# Substitutions in a nanobody directed at an NTF2 family protein

The target was a nuclear transport factor 2 (NTF2) family protein from Actinomycetota, or possibly one domain of it. Its site combined hydrophobic and polar residues from helices, strands and loops.

Target sequence: MPMKWGVMELSDRYELTDLVGRLGRWLDEKQFDDARTVLTEDVEVRTAGGASRGVDVVAEQARRNHQVPTQHFITNPLIEVDGDRAAISANLLVVFAHEDGRRVLGEIYELEAARTADGWRISRVQARPIWEGTHV

Starting nanobody (VHH) sequence: QLQLVESGGGLVQAGGSMRLSCAASGSIIGFSMGWHRQAPGKQRELVAAILGSSTYYDDSVKGRFTISRDNTKNTVYLQMNSLKVEDTAVYYCARIVITPFGDYDYWGQGTQVTVSS

A model of the two together, with the target as the first chain:
């Protein structure tokens, strides 16, 4: 029976919950030159059109898609830790504040994280869009 | 994978009418659906879009084209009236979702609409 196994897992779950929040803030604050604070060097993003790999490629894609004020609400994270890797499933609600109205997007995020020398970082992003809406 | 299949295109005389259909292999509820067109030598352009009860039309087709959807049949329609020669194009049905980390685009193969004078 592992002694104090709950303490290590609880610390990781706290750090991973914080990482999810930092991902949303990194996007909203448009800190794309600081992508290594939330993403691994070899991060992968999967979309319907395929996969992109590498922190600079992924950060540039995110920059192109965040040209207006945004608010990311990443909630209800479900976290599974396995050593130096973790899987995170979460809800995303994001608002894009265009001059002619608001666009709202609902997604499920399927994230992977890896422990690095500097802490946990997101190593994979797969988004599954569920719905979208508009407001004026 | 969502598949989109257009039908209803063909040859029509100027001033005529035509209805395009787009059958989806899965649910389209909760997503914007659109019709785009590409005329020879031009870029593909959005013609009309529908999300819930909200619609959008390009100025060149406003008042002549009507987009609608039947969610129980997973089908989107484009009713085209008062057709002009400049409406000649390949018409594509699409579901395009722009996301924070990339775009989720599904396109049909297109259907040719030719308007003769």
């Amino acid at each position: 029976m592992p002694m104090k196994w709950g303490v290590m897992e609880l610390s990781d779950r706290y750090e991973l919950t914080d990482l999810v929040g930092r991902l949303g803030r990194w996007l909203d604050e448009k800190q794309f030159d600081d992508a290594r604070t939330v993403l691994t060097e070899d991060v992968e993003v999967r979309t319907a059109g395929g996969a992109s790999r590498g922190v600079d490629v992924v950060a540039e894609q995110a920059r192109r898609n965040h040209q207006v004020p945004t608010q990311h609400f990443i909630t209800n994270p479900l976290i599974e830790v396995d050593g130096d890797r973790a899987a995170i499933s979460a809800n995303l609600l994001v608002v894009f504040a265009h001059e002619d109205g608001r666009r709202v997007l609902g997604e499920i995020y399927e994230l992977e994280a890896a422990r690095t020398a500097d802490g946990w970082r997101i190593s994979r992003v797969q988004a599954r869009p569920i719905w979208e809406g508009t407001h004026v | 994978q969502l598949q989109l299949v257009e039908s209803g295109g063909g040859l029509v005389q100027a001033g005529g009418s035509m209805r395009l259909s787009c059958a989806a292999s899965g649910s389209i509820i909760g997503f914007s659906m659109g019709w785009h067109r590409q005329a020879p030598g031009k870029q593909r352009e959005l013609v009309a879009a529908i999300l819930g009860s909200s619609t959008y039309y390009d100025d060149s087709v406003k008042g002549r084209f009507t987009i609608s959807r039947d969610n129980t049949k997973n089908t989107v329609y484009l009713q085209m009236n008062s057709l002009k020669v400049e409406d000649t194009a390949v018409y594509y049905c699409a579901r395009i979702v722009i996301t924070p980390f990339g775009d989720y685009d599904y396109w049909g193969q297109g259907t040719q609409v030719t308007v003769s004078s």

Numbering is sequential along each chain and follows no antibody scheme. All structures and binding effects came from computation rather than experiment.

Initially, binder F101 in CDR3 lay among target W26, L27, V45, V58, A62, Y109 and V125, while CDR1 and CDR2 met target P129 through G133. Each mutant was compared with the reference, the best design up to that point.

## 1. I98F/P100E

Under I98F/P100E, predicted affinity moved downward. In the reference CDR3, I98 had made a backbone hydrogen bond to target R103, and P100 had rested against target H66 and F96. The mutant could not be placed reliably, and the two effects were not separable.

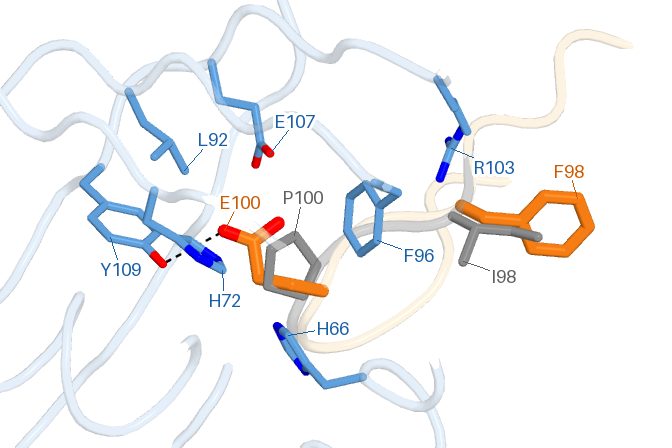
I98F/P100E, with old side chains in gray, new ones in orange and target residues, including H66, F96 and R103, in blue. In every panel, a dashed line is a polar contact in that particular model; the text goes by what most predictions agree on, which may be fewer bonds.

## 2. I96L

With I96L in place, predicted binding was much weaker than for the reference. Binder I96 in CDR3 had only grazed target E132, too little to explain the loss, and no dependable complex emerged. Its β-branched shape may have supported the base of the loop.

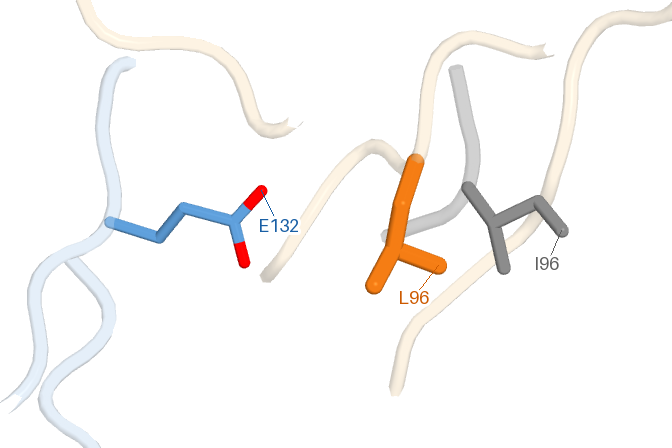
I96L overlaid on the reference pose, near target E132.

## 3. G102D/Y104L

Mutant G102D/Y104L was computationally classified as strongly affinity-reducing. Binder Y104 had contacted target T47, A48, A127 and P129 and hydrogen-bonded to the backbones of R46 and A127, while binder G102 had skimmed target T47, Q61 and N65. The new pose was uncertain, but leucine lacks tyrosine's hydroxyl, and aspartate may have restricted CDR3.

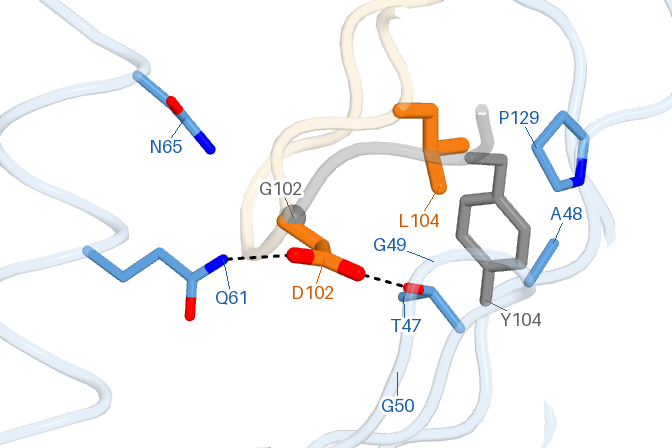
G102D/Y104L with target T47, A48, N65 and P129.

## 4. P100V/Y104T

Variant P100V/Y104T was predicted to be strongly affinity-lowering. It removed the CDR3 proline beside target H66 and F96 and the tyrosine spanning target T47 and A127. No reliable pose resulted, though threonine was probably too short to replace tyrosine's contacts.

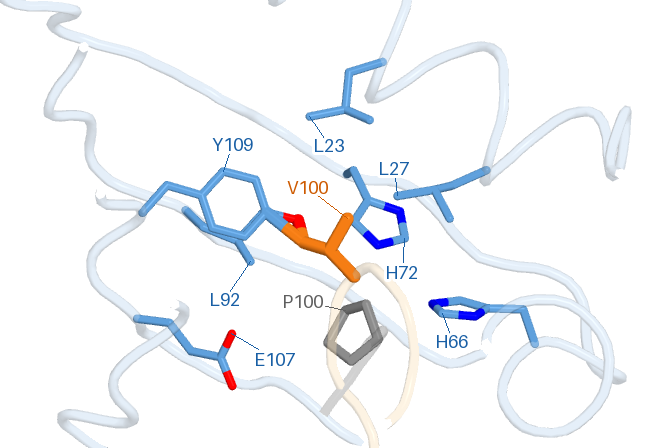
P100V with target L27, H66, H72 and Y109.

## 5. I96K/P100N

Predicted affinity for I96K/P100N was severely compromised. Binder K96 might in principle have paired with target E132, but no credible complex supported this. Losing the isoleucine, along with the rigid proline beside target H66, may have unsettled CDR3.

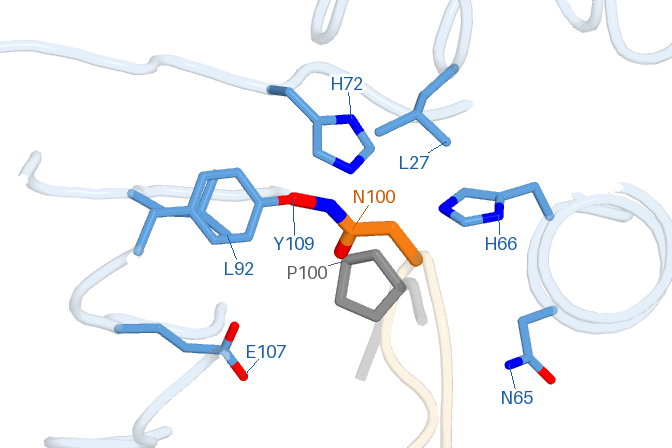
P100N with target N65, H66, H72 and Y109.

## 6. P100A

Under P100A, computed affinity fell. The bound arrangement was unresolved, but alanine probably offered less surface to target H66 and F96 than proline had, with no polar group to compensate.

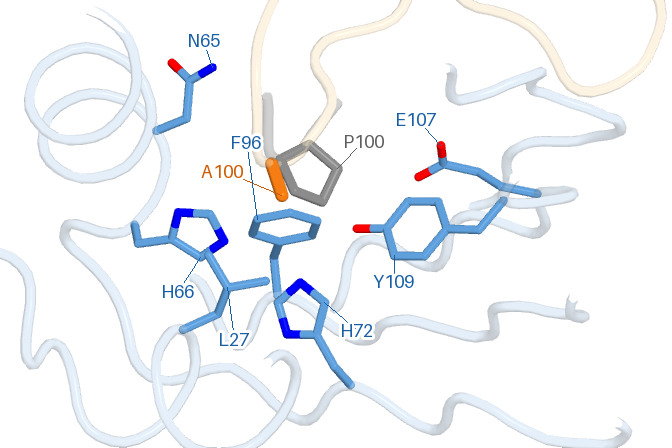
P100A with target H66, H72 and F96.

## 7. F31V/L51I

With F31V/L51I, modelled binding was far weaker than for the reference. F31 in CDR1 had covered target P129, I130 and W131, and L51 in CDR2 had lain against target E132 and G133. The mutant lacked a trustworthy pose; the missing ring, the altered branching or both could have been responsible.

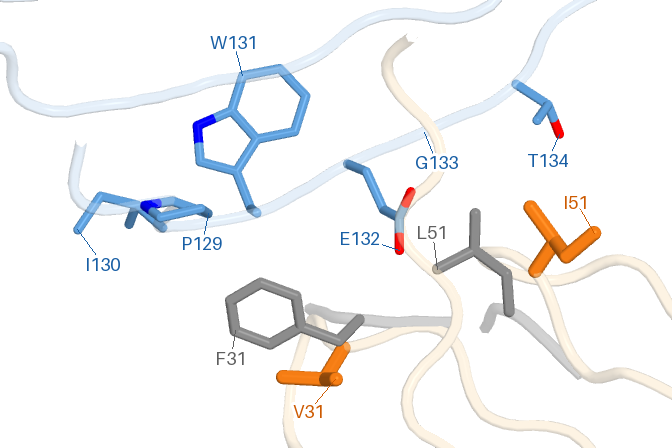
F31V/L51I overlaid on the reference pose, along target P129 through T134.

## 8. T99K/G102A

Mutant T99K/G102A was classified as strongly reducing predicted affinity. Binder T99 had touched target L105 and E107 and made a backbone hydrogen bond to N65. Despite that nearby glutamate, the lysine mutant found no reliable placement, perhaps because the larger side chains crowded CDR3.

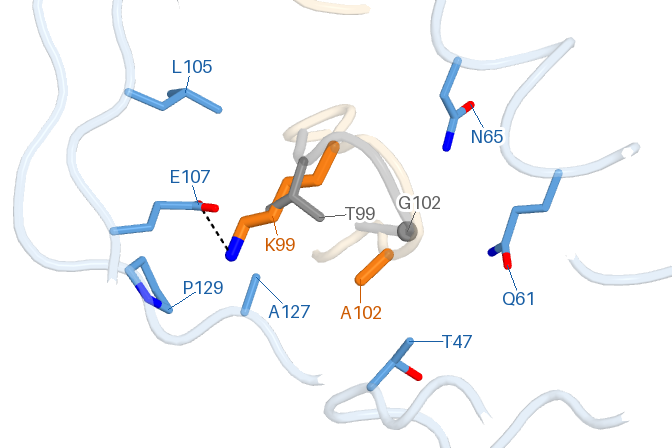
T99K/G102A with target T47, N65, L105 and E107.

## 9. V97T/D103S

Variant V97T/D103S was predicted to be affinity-enhancing and became the reference. Binder T97, similar in shape to valine, still contacted target P129. Binder S103 gave up aspartate's hydrogen bond to target N65 and only brushed T47 and A48, while the binder G102 backbone gained a bond to N65. Binder P100 and F101 lost contact with target F96 and Y109, respectively. CDR3 may have settled more favorably, but neither substitution could be credited alone.

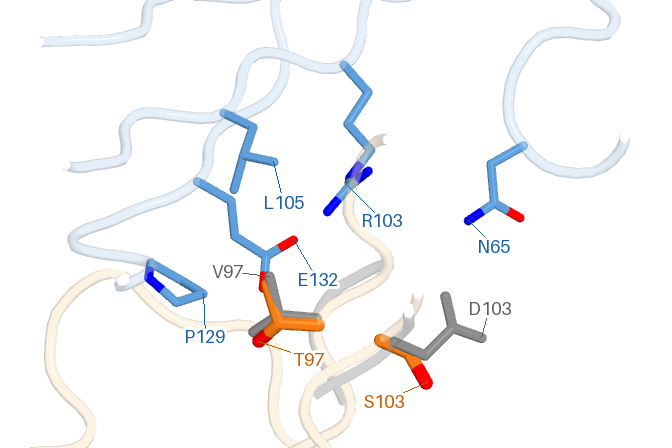
V97T/D103S with target N65, P129 and E132.

## 10. G30A

Predicted affinity for G30A was improved, and the substitution was carried forward. This CDR1 residue kept its backbone-to-backbone hydrogen bond with target E132 and gained packing against target W131. The added methyl group plausibly supplied hydrophobic contact without disturbing the backbone pairing.

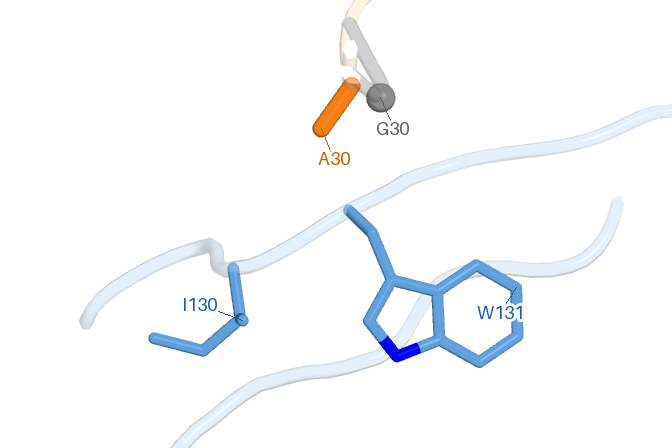
G30A with target I130 and W131.

## 11. F101W

Under F101W, predicted affinity declined. Binder W101 gained contacts with target L23 and Y109, a hydrogen bond to Y109 and a backbone bond to Q61, but left W26 and A62. Binder P100 regained target F96. However, the backbone bonds from binder T99 and G102 to target N65 disappeared, as did a bond from binder S54 to target T134. The larger ring apparently displaced the loop at a cost exceeding its local gains.

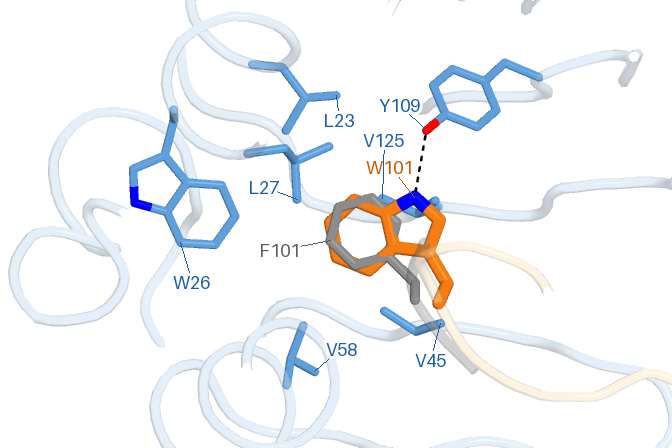
F101W among target L23, W26, L27, V45 and Y109.

## 12. F101Q/S103K

With F101Q/S103K, binding was expected to be much weaker than for the reference. Binder F101 had filled the hydrophobic pocket around target L27 and V45, whereas binder S103 had scarcely reached target T47. No pose was established, but polar glutamine probably suited that pocket poorly, and lysine may have added to the loss.

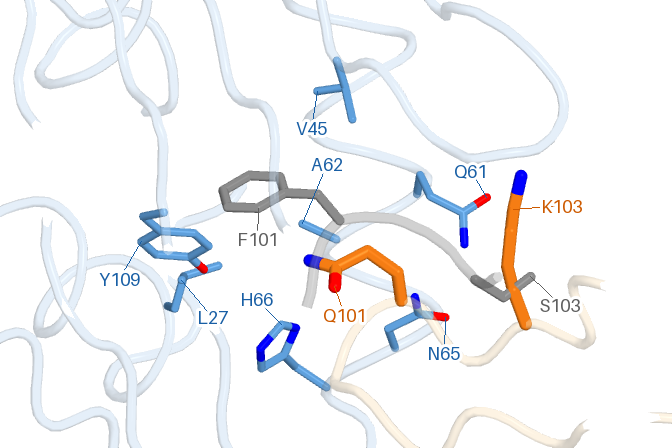
F101Q/S103K overlaid on the reference pose, with target L27, V45, A62 and N65.

## 13. I98Q/P100D

Mutant I98Q/P100D was computationally classified as affinity-enhancing and became the reference. Binder Q98 preserved isoleucine's contact with target N65 and backbone bond to R103. Where binder P100 had touched target L92, D100 met L27, H66 and H72 and hydrogen-bonded to H66, H72 and Y109.

Binder T97 gained target E132, binder T99 exchanged target L105 and E107 for P129, and binder Y104 lost its bond to target R46. The aspartate's bonds plausibly outweighed repulsion from nearby target E107, although its contribution was not isolated.

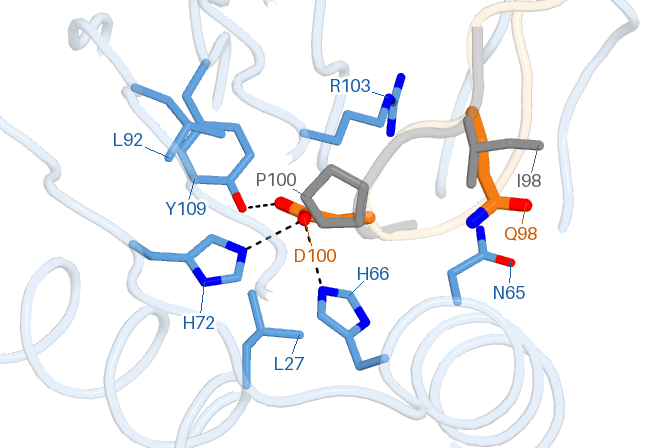
I98Q/P100D with target H66, H72, R103 and Y109.

## 14. L51R/Y104S

Computed affinity for L51R/Y104S was severely compromised. Binder R51 formed a salt bridge with target E132 and a hydrogen bond to T134, but approached the like charge of target R103. Binder S104 retained only target P129, losing T47, A48 and A127, and binder F31, T97 and T99 also lost packing. The new polar contacts apparently could not offset these costs.

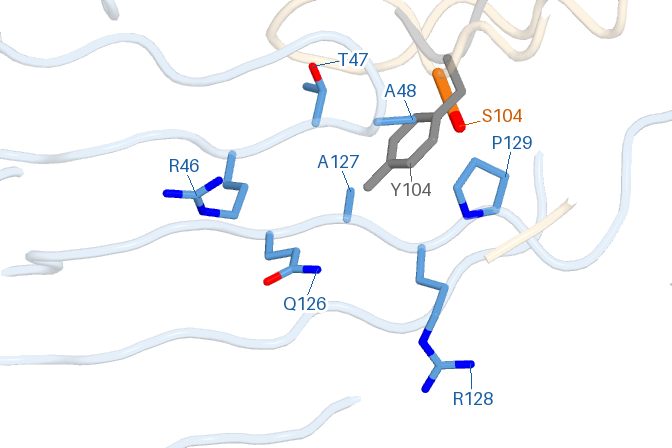
Y104S with target T47, A48, A127 and P129.

## 15. D100E/G102P

Under D100E/G102P, predicted affinity dropped sharply. Binder D100 had bonded to target H66, H72 and Y109, and the binder G102 backbone to target N65. The new geometry was uncertain, but glutamate may have been too long for that network, and proline, which lacks a backbone NH, too rigid for the loop.

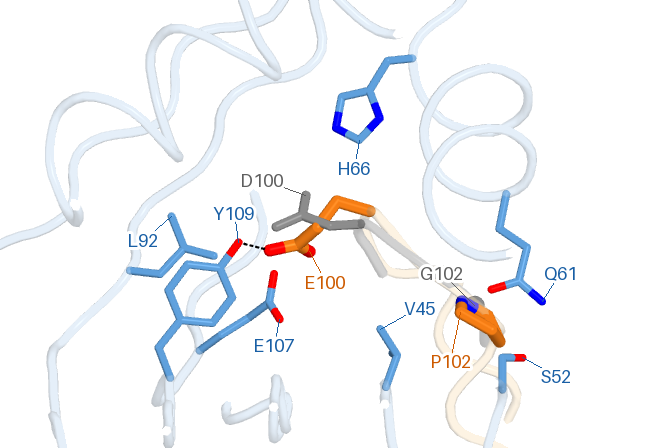
D100E/G102P with target Q61, H66, E107 and Y109.

## 16. G102T/Y106R

With G102T/Y106R, modelled binding was far weaker than for the reference, and no convincing complex formed. Binder Y106 had made only glancing contact with target A48. Threonine may have hindered the approach of binder position 102 to target N65, though a cost from arginine could not be excluded.

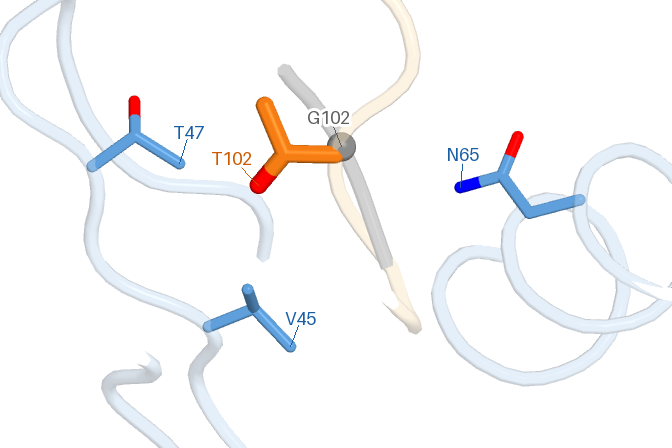
G102T with target V45, T47 and N65.

## 17. S103Q

Mutant S103Q was classified as strongly reducing predicted affinity. Both side chains at this CDR3 position barely reached target T47, and the only contact lost was between binder F31 and target E132. The contacts did not explain so large an effect.

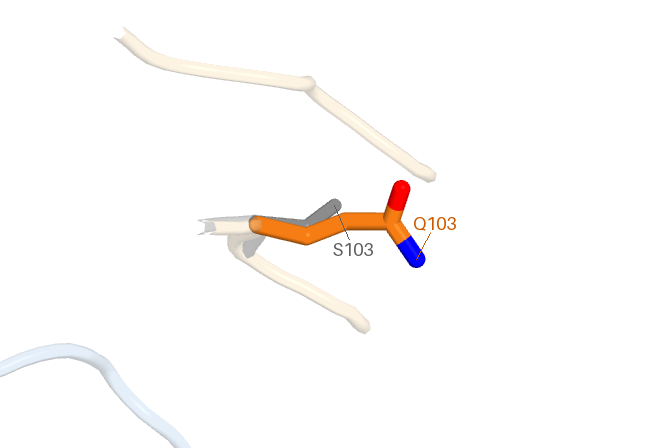
S103Q, with no target residue close enough to be drawn.

## Final design and target preferences

The best design carried G30A/V97T/I98Q/P100D/D103S. It was predicted to bind far better than the starting nanobody, with a confidently modelled interface.

Final sequence: QLQLVESGGGLVQAGGSMRLSCAASGSIIAFSMGWHRQAPGKQRELVAAILGSSTYYDDSVKGRFTISRDNTKNTVYLQMNSLKVEDTAVYYCARITQTDFGSYDYWGQGTQVTVSS

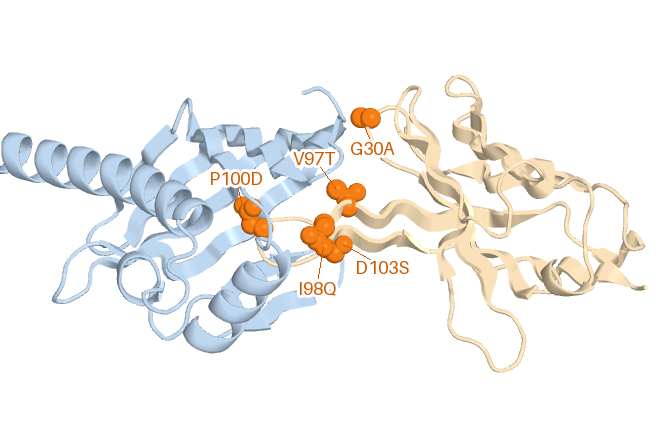
The final complex, with the target in pale blue, the binder in pale orange and side chains differing from the start as orange spheres.

The predictions favored a CDR3 with phenylalanine at 101 in the hydrophobic pocket, aspartate at 100 facing target H66, H72 and Y109, and tyrosine at 104 across target T47, A48, A127 and P129. Binder Q98, T99 and G102 supplied backbone bonds to target R103 and N65. Along target P129 through T134, the favored binder residues were a small alanine at 30, aromatic F31, backbone-bonded S32, aliphatic L51 and threonine at 97.

As single changes in the binder, the predictions disfavored leucine for I96, alanine at 100, tryptophan at 101 and glutamine for the small S103. Every mutant replacing G102 or Y104 also fared far worse, although always alongside a second substitution, so the predictions favored leaving that glycine and tyrosine in place.